The starting design is an antibody Fv modelled against an Hpt domain-containing protein from Thiomicrospira.

Target, possibly a single domain of the protein: MSQILDYDNLNMLKDVIGDDLKAILKSFNEITPQLIGQLAQAINQQNAPEVRHHAHTLKGSAANVGAIELPALCYELENMGQAGELKGAEAIFSQIQTSYANLASAVNDYINTEL

Starting design: VH: EVQLVQSGAEVKKPGASVKVSCKASGYTFTDYDIYWVRQAPGQGLEWIGEIILLLNFINFNEKFKSRATLTVDTSTSTAYLELSSLRSEDTAVYYCARDDFDPYWGQGTLVTVSS VL: DIQMTQSPSSLSASVGDRVTITCKASQNIRYDLAWFQQKPGKAPKGLIRSASSLASGVPSRFSGSGSGTDFTLTISSLQPEDFATYYCQQHMGFTITFGQGTKVEIK

Predicted starting complex, target first:
């Protein structure tokens, strides 16, 4: 099973929502750099409520497109923000940046080969 | 503080339509998804659909897809559910909810469908 | 569609009792499972997210466990305010499904 993207889930989504899936996946890759930037800013400011919020938003968006690893990392930051304890947040954020780079590539490949 | 205030109770005849509003305050409306759930008298919770604001996408329970419309008015921070071709089994309390780590729920709107 | 089956549909218990409610998914939903509490005439209230993470302000007597298809909500020592109906919810991908609910009543 892919650690980045659940292709079985994406194939089921393609069957349910048809042609809209391509547009959704493109929108995801267009919006997500901004979401990651907002999360970075919240971490830099040590703003735990904003870390929770932006991590939650990124988690939901990534889960909707079938991502596996990225939502799990976002869940960790969301919990840290909920607890008000951001020690280690930068390390998790670094993993988020790497995970998204891989995810963005996998999403583009899926668009080009399956849609 | 976060609040979701729904429109008042409605009484409708079979075949009519109803439009329930959900006015949000206390947060940035476009940063969160809104979903709709209903509960018939003495019954459990049933998901109707979700508007994913960041992806500009509406996802429906297939049961409702042909009869339900979800919209938003960002200038008034209000979400709407419209359900057409009403039947007696559509009698329920309709809830909006803001998706988050701790979801916030509206107070509910009773829609009664009777001949 | 992912079906969510709760068990039992109702139970009677006394204050201080340990209460266990189960939820079974028709397919693997990993940890994408939430628990909600609902009292008559009120909107649902979130208890647990991601199978085991307590929502803010939820007493520690509530706990959740499980992954994949089998999940459990436990109330370690039932309190008077815990008599309510409990729902599990899955939110995997673009779908949301609730279990049928479990009514916890005073014995």
């Amino acid at each position: 099973m892919s650690q980045i993207l659940d292709y079985d889930n994406l194939n089921m989504l393609k069957d349910v929502i048809g042609d809209d899936l391509k547009a959704i996946l493109k929108s995801f890759n267009e919006i997500t750099p901004q979401l990651i930037g907002q999360l970075a800013q919240a971490i830099n400011q040590q703003n735990a409520p904003e870390v929770r919020h932006h991590a939650h938003t990124l988690k939901g968006s990534a889960a909707n497109v079938g991502a596996i690893e990225l939502p799990a990392l976002c869940y960790e930051l969301e919990n840290m923000g909920q607890a008000g304890e951001l020690k280690g947040a930068e390390a998790i954020f670094s993993q988020i940046q790497t995970s998204y780079a891989n995810l963005a590539s996998a999403v583009n490949d899926y668009i080009n080969t399956e849609l | 503080e976060v609040q979701l205030v729904q429109s008042g109770a409605e009484v409708k005849k079979p075949g009519a339509s109803v439009k329930v509003s959900c006015k949000a305050s206390g947060y940035t409306f476009t940063d969160y998804d809104i979903y709709w759930v209903r509960q018939a008298p003495g019954q459990g919770l049933e998901w109707i659909g979700e508007i994913i604001l960041l992806l500009n996408f509406i996802n429906f329970n297939e049961k409702f897809k042909s009869r339900a419309t979800l919209t938003v008015d960002t200038s008034t921070s209000t979400a709407y559910l419209e359900l057409s071709s009403l039947r007696s089994e559509d009698t329920a309390v309709y809830y909006c909810a803001r998706d988050d780590f701790d979801p916030y729920w509206g107070q509910g709107t009773l829609v009664t469908v009777s001949s | 569609d992912i079906q969510m089956t709760q068990s039992p549909s109702s139970l009677s218990a006394s204050v201080g009792d340990r209460v266990t409610i189960t939820c079974k998914a028709s397919q693997n939903i990993r940890y994408d499972l939430a628990w909600f509490q609902q009292k008559p005439g009120k909107a649902p209230k979130g208890l647990i997210r991601s199978a085991s993470s307590l929502a803010s302000g939820v007493p520690s007597r509530f706990s959740g466990s499980g992954s994949g298809t089998d999940f459990t909500l436990t109330i370690s020592s039932l309190q008077p305010e815990d008599f309510a109906t409990y729902y599990c919810q899955q939110h995997m991908g673009f779908t949301i499904t609730f279990g049928q609910g479990t009514k916890v009543e005073i014995k």

Structures and changes in binding are all computed, with nothing measured in the lab. Numbering runs sequentially along each chain, and antibody residues are marked heavy-chain or light-chain.

The Fv sits across the target's helices. In CDR-H2, heavy-chain L54 rests on target T57, heavy-chain L55 on F28, and heavy-chain F57 on I17 and I24. Heavy-chain Y32 hydrogen-bonds to target H53, while heavy-chain F101 lies against target R52, E78 and Q82. Light-chain S50 meets target Y75, and light-chain F94 covers target L13 and N64.

Step 1. With light-chain F to N at position 94, the binder is predicted to bind the target more tightly. The ring's packing against target L13 and N64 gives way to hydrogen bonds with N9 and N64, including the N64 backbone. An amide can both donate and accept, which probably suits these asparagines. Heavy-chain I52 and N59 also reach target N64, and heavy-chain D99 bonds to H56, although heavy-chain L54 eases off T57. The replacement is carried forward.

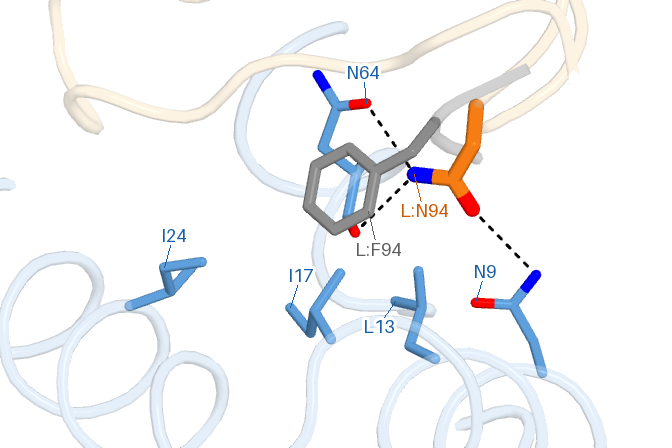
Light-chain F to N at position 94 near target N9, L13 and N64, with the old side chain gray, the new one orange and target residues blue. Dashes in these pictures mark polar contacts in a single prediction; some don't hold up in repeat predictions, and the text doesn't count them.

Step 2. Introducing light-chain R to Y at position 30 is expected to lower binding sharply. The arginine in CDR-L1 only grazes target I68, and the tyrosine variant cannot be placed reliably on the target. So small an original contact does not explain the drop. The step 1 design stays.

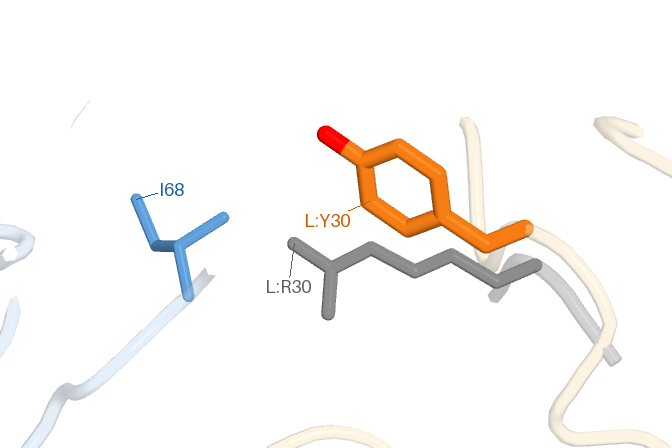
Light-chain R to Y at position 30, beside target I68.

Step 3. Heavy-chain D to Y at position 100 with light-chain R to I at position 30: probable large impairment of modelled binding. Heavy-chain D100 forms a salt bridge with target R52, which neutral tyrosine cannot reproduce, while light-chain R30 skims target I68. Losing the charge pair may matter, but with paired replacements and no dependable structure, the cause stays open. Neither is kept.

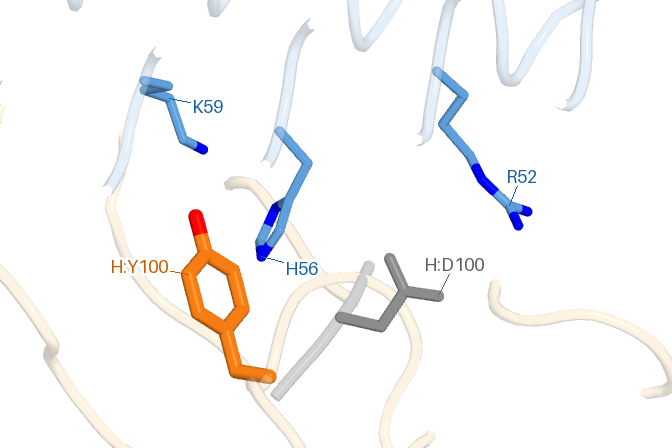
Heavy-chain D to Y at position 100, laid onto the earlier design's pose near target R52, H56 and K59.

Step 4. With light-chain R to Y at position 30, G to L at position 93 and N to F at position 94, the binder is predicted to hold the target more tightly. Light-chain Y30 lies against target I68 and hydrogen-bonds to D6. Light-chain L93 reaches target N9, where glycine offers no side chain. The restored light-chain F94 trades the amide's bonds for packing on target L13, I24 and N64, and the backbone at both CDR-L3 positions bonds to N64. Elsewhere, light-chain S50 gains a bond to target K59, and heavy-chain L55 shifts from target F28 to S27.

All three are carried forward, and none can take the credit alone. The same tyrosine fares badly in step 2, and the phenylalanine undoes step 1, so their value seems to depend on the surrounding residues.

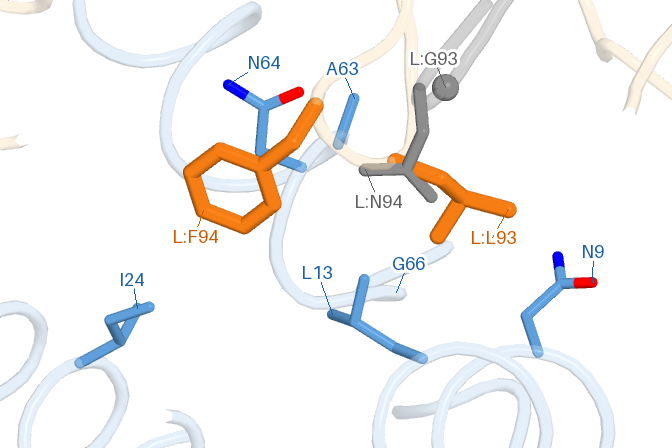
Light-chain N to F at position 94 and G to L at position 93, among target N9, L13, I24 and N64.

Step 5. Introducing light-chain M to R at position 92 is expected to leave binding about where it is. Methionine sits loosely near target N9, A63 and N64. Arginine settles against A63 and bonds to the A67 backbone, and heavy-chain D100 gains a salt bridge with target R52. The added contacts bring no clear advantage, so step 4 remains the best design so far.

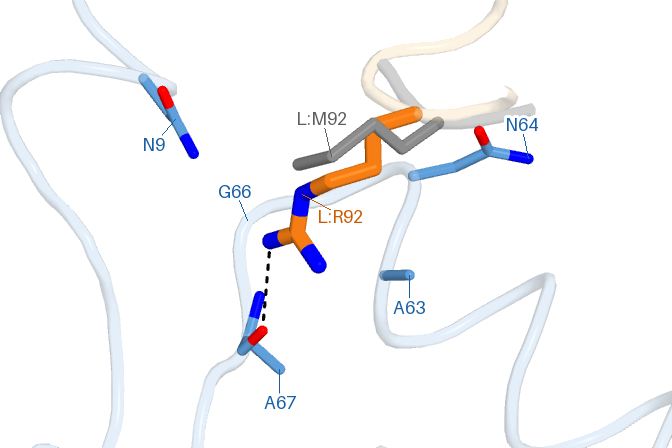
Light-chain M to R at position 92, near target N9, A63, N64 and A67.

Step 6. Heavy-chain D to L at position 31 and D to G at position 99, with light-chain S to D at position 56: probable severe impairment of predicted binding. The original contacts are all marginal: heavy-chain D31 with target H53, heavy-chain D99 with H56, and light-chain S56 with R52 and Q82. The variant has no trustworthy placement. Glycine might loosen CDR-H3, but the effects cannot be separated, and the set is dropped.

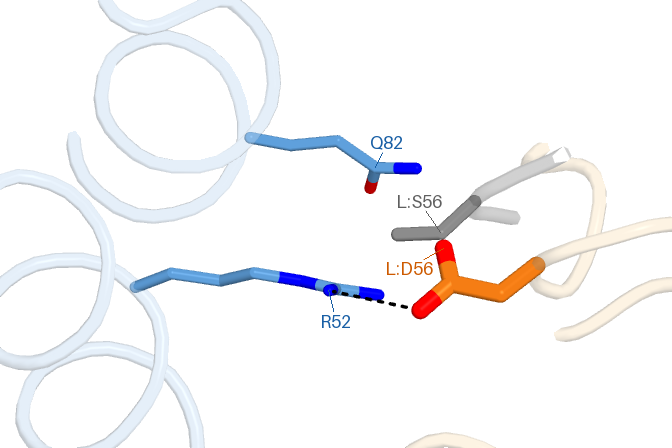
Light-chain S to D at position 56, near target R52 and Q82.

Step 7. With light-chain S to L at position 50, the binder is predicted to bind far less tightly. This CDR-L2 serine hydrogen-bonds to target K59 and E78 and sits against Y75, to which its backbone also bonds. Leucine has no hydroxyl and needs more room, a likely mismatch for a close polar site, although the variant's structure is too uncertain to confirm it. Serine stays.

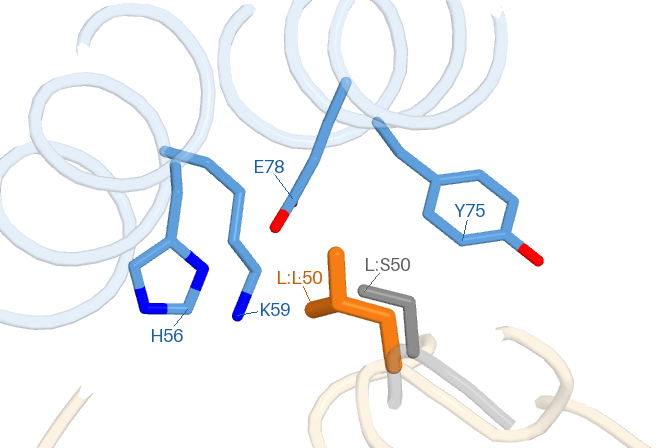
Light-chain S to L at position 50, among target H56, K59, Y75 and E78.

Step 8. Introducing light-chain S to K at position 52 is expected to leave binding intact. Serine hydrogen-bonds to target Y75, whereas lysine merely brushes it. That bond therefore looks dispensable, but lysine offers no clear gain and is not adopted.

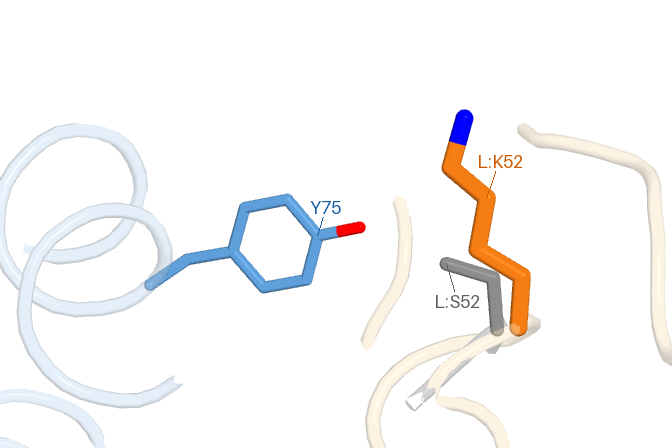
Light-chain S to K at position 52, beside target Y75.

Step 9. Heavy-chain L to I at position 54: probable wash in computed binding. Leucine sits at the edge of contact with target I31, L35 and T57, and isoleucine fits more closely against I31 and L35. Rearranging the same hydrophobic volume apparently changes too little to matter. Step 4 is still the best design so far.

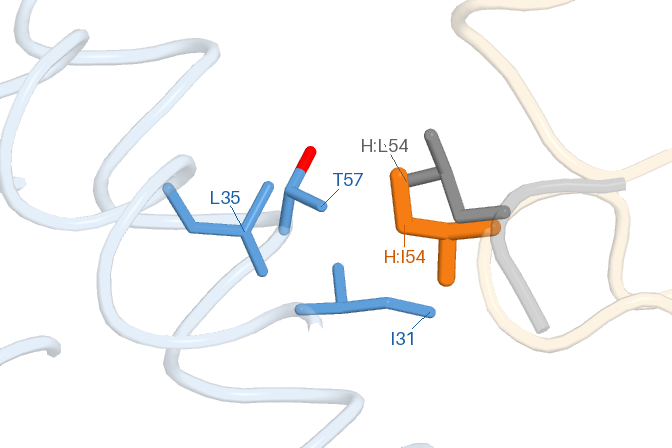
Heavy-chain L to I at position 54, facing target I31, L35 and T57.

Step 10. With heavy-chain L to F at position 54 and light-chain Y to F at position 31, the modelled binder appears to bind more tightly. Heavy-chain F54 spans target I31, L35, T57 and S61, plausibly filling space that leucine leaves open, and heavy-chain L55 returns from target S27 to F28. Light-chain F31 keeps the tyrosine's contact with target Y75 and adds P71 and A72, a nonpolar surface suited to a ring without a hydroxyl. Either replacement could drive the gain, and both are kept.

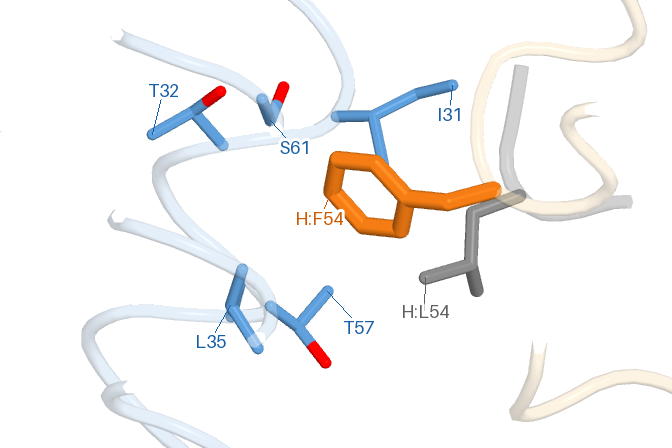
Heavy-chain L to F at position 54, among target I31, L35, T57 and S61.

Step 11. Introducing heavy-chain F to T at position 101 is predicted to raise binding. The CDR-H3 phenylalanine lies on target R52, E78 and Q82, a strongly polar patch. Threonine stays against R52 and E78 and hydrogen-bonds to both, probably a better chemical match. Framework light-chain R49 now forms a salt bridge with target E78 and bonds to N79. Heavy-chain D102 exchanges its salt bridge with target R52 for a bond to Q82, while light-chain S52 and S56 lose their bonds to Y75 and Q82. This becomes the best design so far.

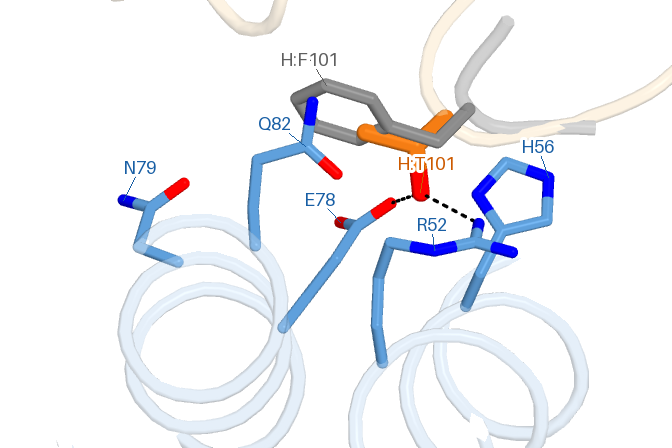
Heavy-chain F to T at position 101, near target R52, E78, N79 and Q82.

Step 12. Heavy-chain T to I at position 101: probable large impairment of computed binding. Isoleucine touches target R52, E78 and Q82, as phenylalanine does, and makes none of threonine's hydrogen bonds. Light-chain F94 also slips off target I17. Since threonine and isoleucine are both beta-branched, the comparison suggests that the hydroxyl, perhaps helped by smaller size, is what counts. Threonine stays.

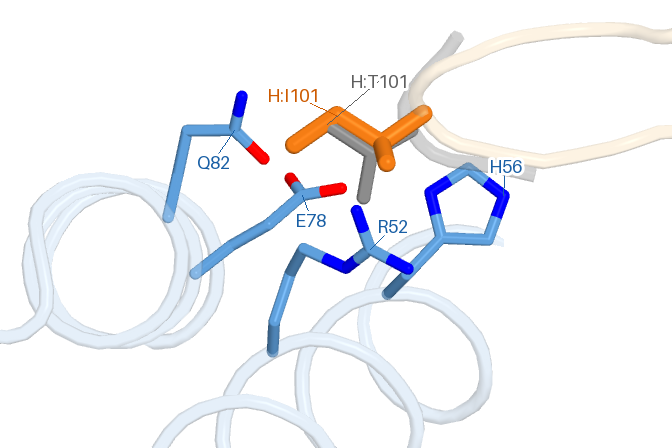
Heavy-chain T to I at position 101, near target R52, E78 and Q82.

Step 13. With heavy-chain Y to S at position 32 and F to M at position 54, the binder is expected to bind much less tightly. Serine scarcely reaches target H53, where tyrosine rests, and methionine keeps target I31, L35 and T57 but misses S61. Heavy-chain D99 loses its bond to target H56, and the salt bridge with R52 passes from heavy-chain D100 to D102. Removing either ring could be responsible. The pair is discarded.

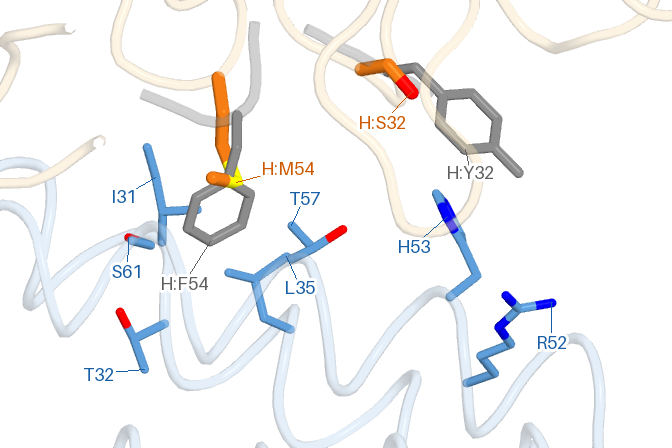
Heavy-chain F to M at position 54 and Y to S at position 32, with target I31, L35, H53, T57 and S61.

Step 14. Introducing light-chain M to R at position 92, now into the step 11 design, is predicted to raise binding. In place of methionine's faint contacts, arginine again meets target A63 and the A67 backbone, and this time also hydrogen-bonds to N9. Light-chain Q27 moves from target N9 to M12, and light-chain F94 leaves I17. The arginine's bond to N9 may explain the difference from step 5, although the rest of the design differs too. The replacement is kept.

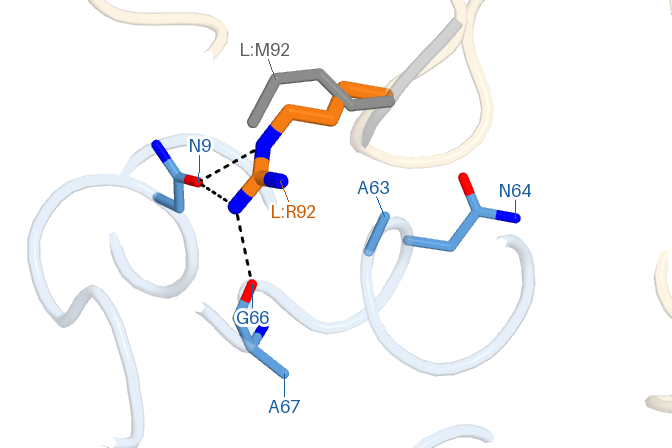
Light-chain M to R at position 92, with target N9, A63, G66 and A67.

Step 15. Light-chain H to T at position 91: probable wash in predicted binding. Both side chains make only glancing contact with target N64, so this position seems to contribute little directly. Heavy-chain D99 nestles closer to target H56 without evident benefit. Histidine is retained.

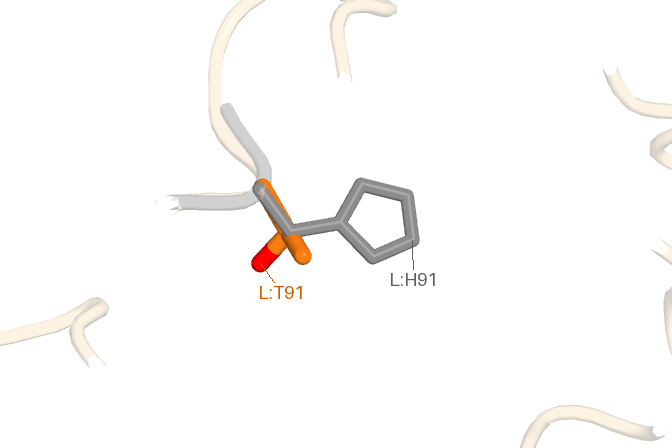
Light-chain H to T at position 91, with no target residue close enough to draw.

Step 16. With heavy-chain D to Q at position 31 and T to D at position 101, plus light-chain L to R at position 93, the binder is predicted to bind far less tightly. Some new contacts look attractive. Heavy-chain Q31 bonds to target H53, which aspartate hardly reaches, and light-chain R93 pairs with target D6 and bonds to N9, though leucine's backbone bond to N64 is gone.

Heavy-chain D101 forms a salt bridge with target R52 but also puts negative charge beside E78, where neutral threonine bonds to both. Contacts from heavy-chain D99 to target H56, heavy-chain D102 to Q82 and light-chain F31 to P71 disappear. Repulsion is a plausible cause, though it is not isolated here. None of these replacements is kept.

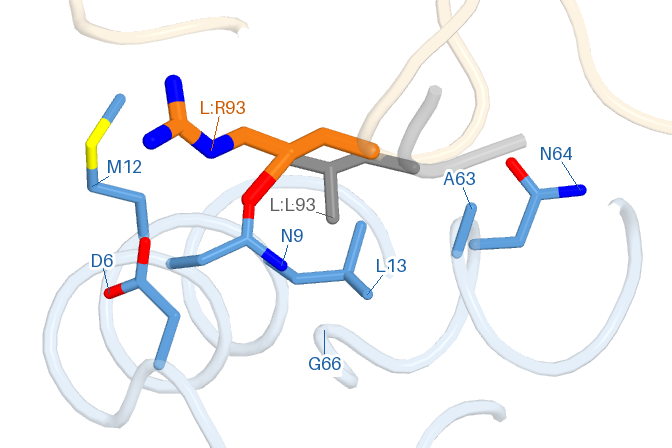
Light-chain L to R at position 93, near target D6, N9, M12 and N64.

The best design overall comes from step 14, with predicted binding far better than at the start and a confidently modelled interface. It carries heavy-chain F54 and T101 and light-chain Y30, F31, R92 and L93.

Final design: VH: EVQLVQSGAEVKKPGASVKVSCKASGYTFTDYDIYWVRQAPGQGLEWIGEIILFLNFINFNEKFKSRATLTVDTSTSTAYLELSSLRSEDTAVYYCARDDTDPYWGQGTLVTVSS VL: DIQMTQSPSSLSASVGDRVTITCKASQNIYFDLAWFQQKPGKAPKGLIRSASSLASGVPSRFSGSGSGTDFTLTISSLQPEDFATYYCQQHRLFTITFGQGTKVEIK

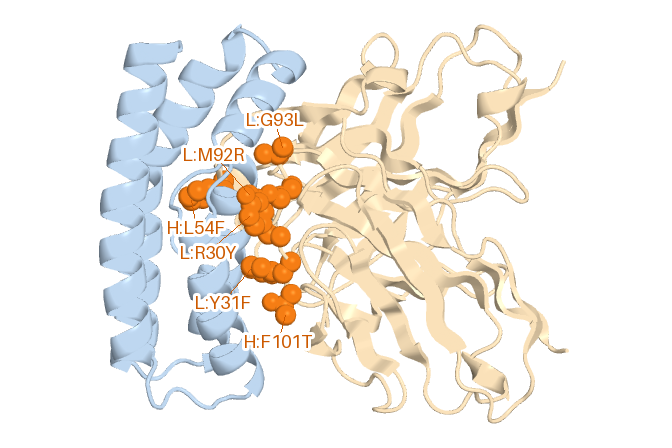
The whole final complex, with the target pale blue, the binder pale orange and side chains that differ from the start as orange spheres.

The predictions favor large nonpolar side chains over the target's hydrophobic patches: heavy-chain F54 on I31 and L35, heavy-chain L55 and F57 on F28, I17 and I24, light-chain F94 on L13, I24 and V65, and light-chain F31 on P71, A72 and Y75. Tyrosines serve mixed surfaces, heavy-chain Y32 at target H53 and light-chain Y30 at D6 and I68. Support for these comes mostly from grouped replacements or modelled contacts, and light-chain positions 30 and 94 depend on context.

At polar sites, the predictions favor small hydroxyl side chains: heavy-chain T101 between target R52 and E78, and light-chain S50 beside K59. Around them, heavy-chain D100 and light-chain R49 supply complementary charges, and heavy-chain D99 bonds to target H56. In the final setting, light-chain R92 provides a long hydrogen-bond donor for target N9 and the A67 backbone, while the CDR-L3 backbone holds N64.

The predictions argue against hydrophobic side chains at heavy-chain position 101 and light-chain position 50. Less certainly, they disfavor negative charge next to target E78, removing the aspartates at heavy-chain positions 99 and 100, and giving up the rings at heavy-chain positions 32 and 54 together.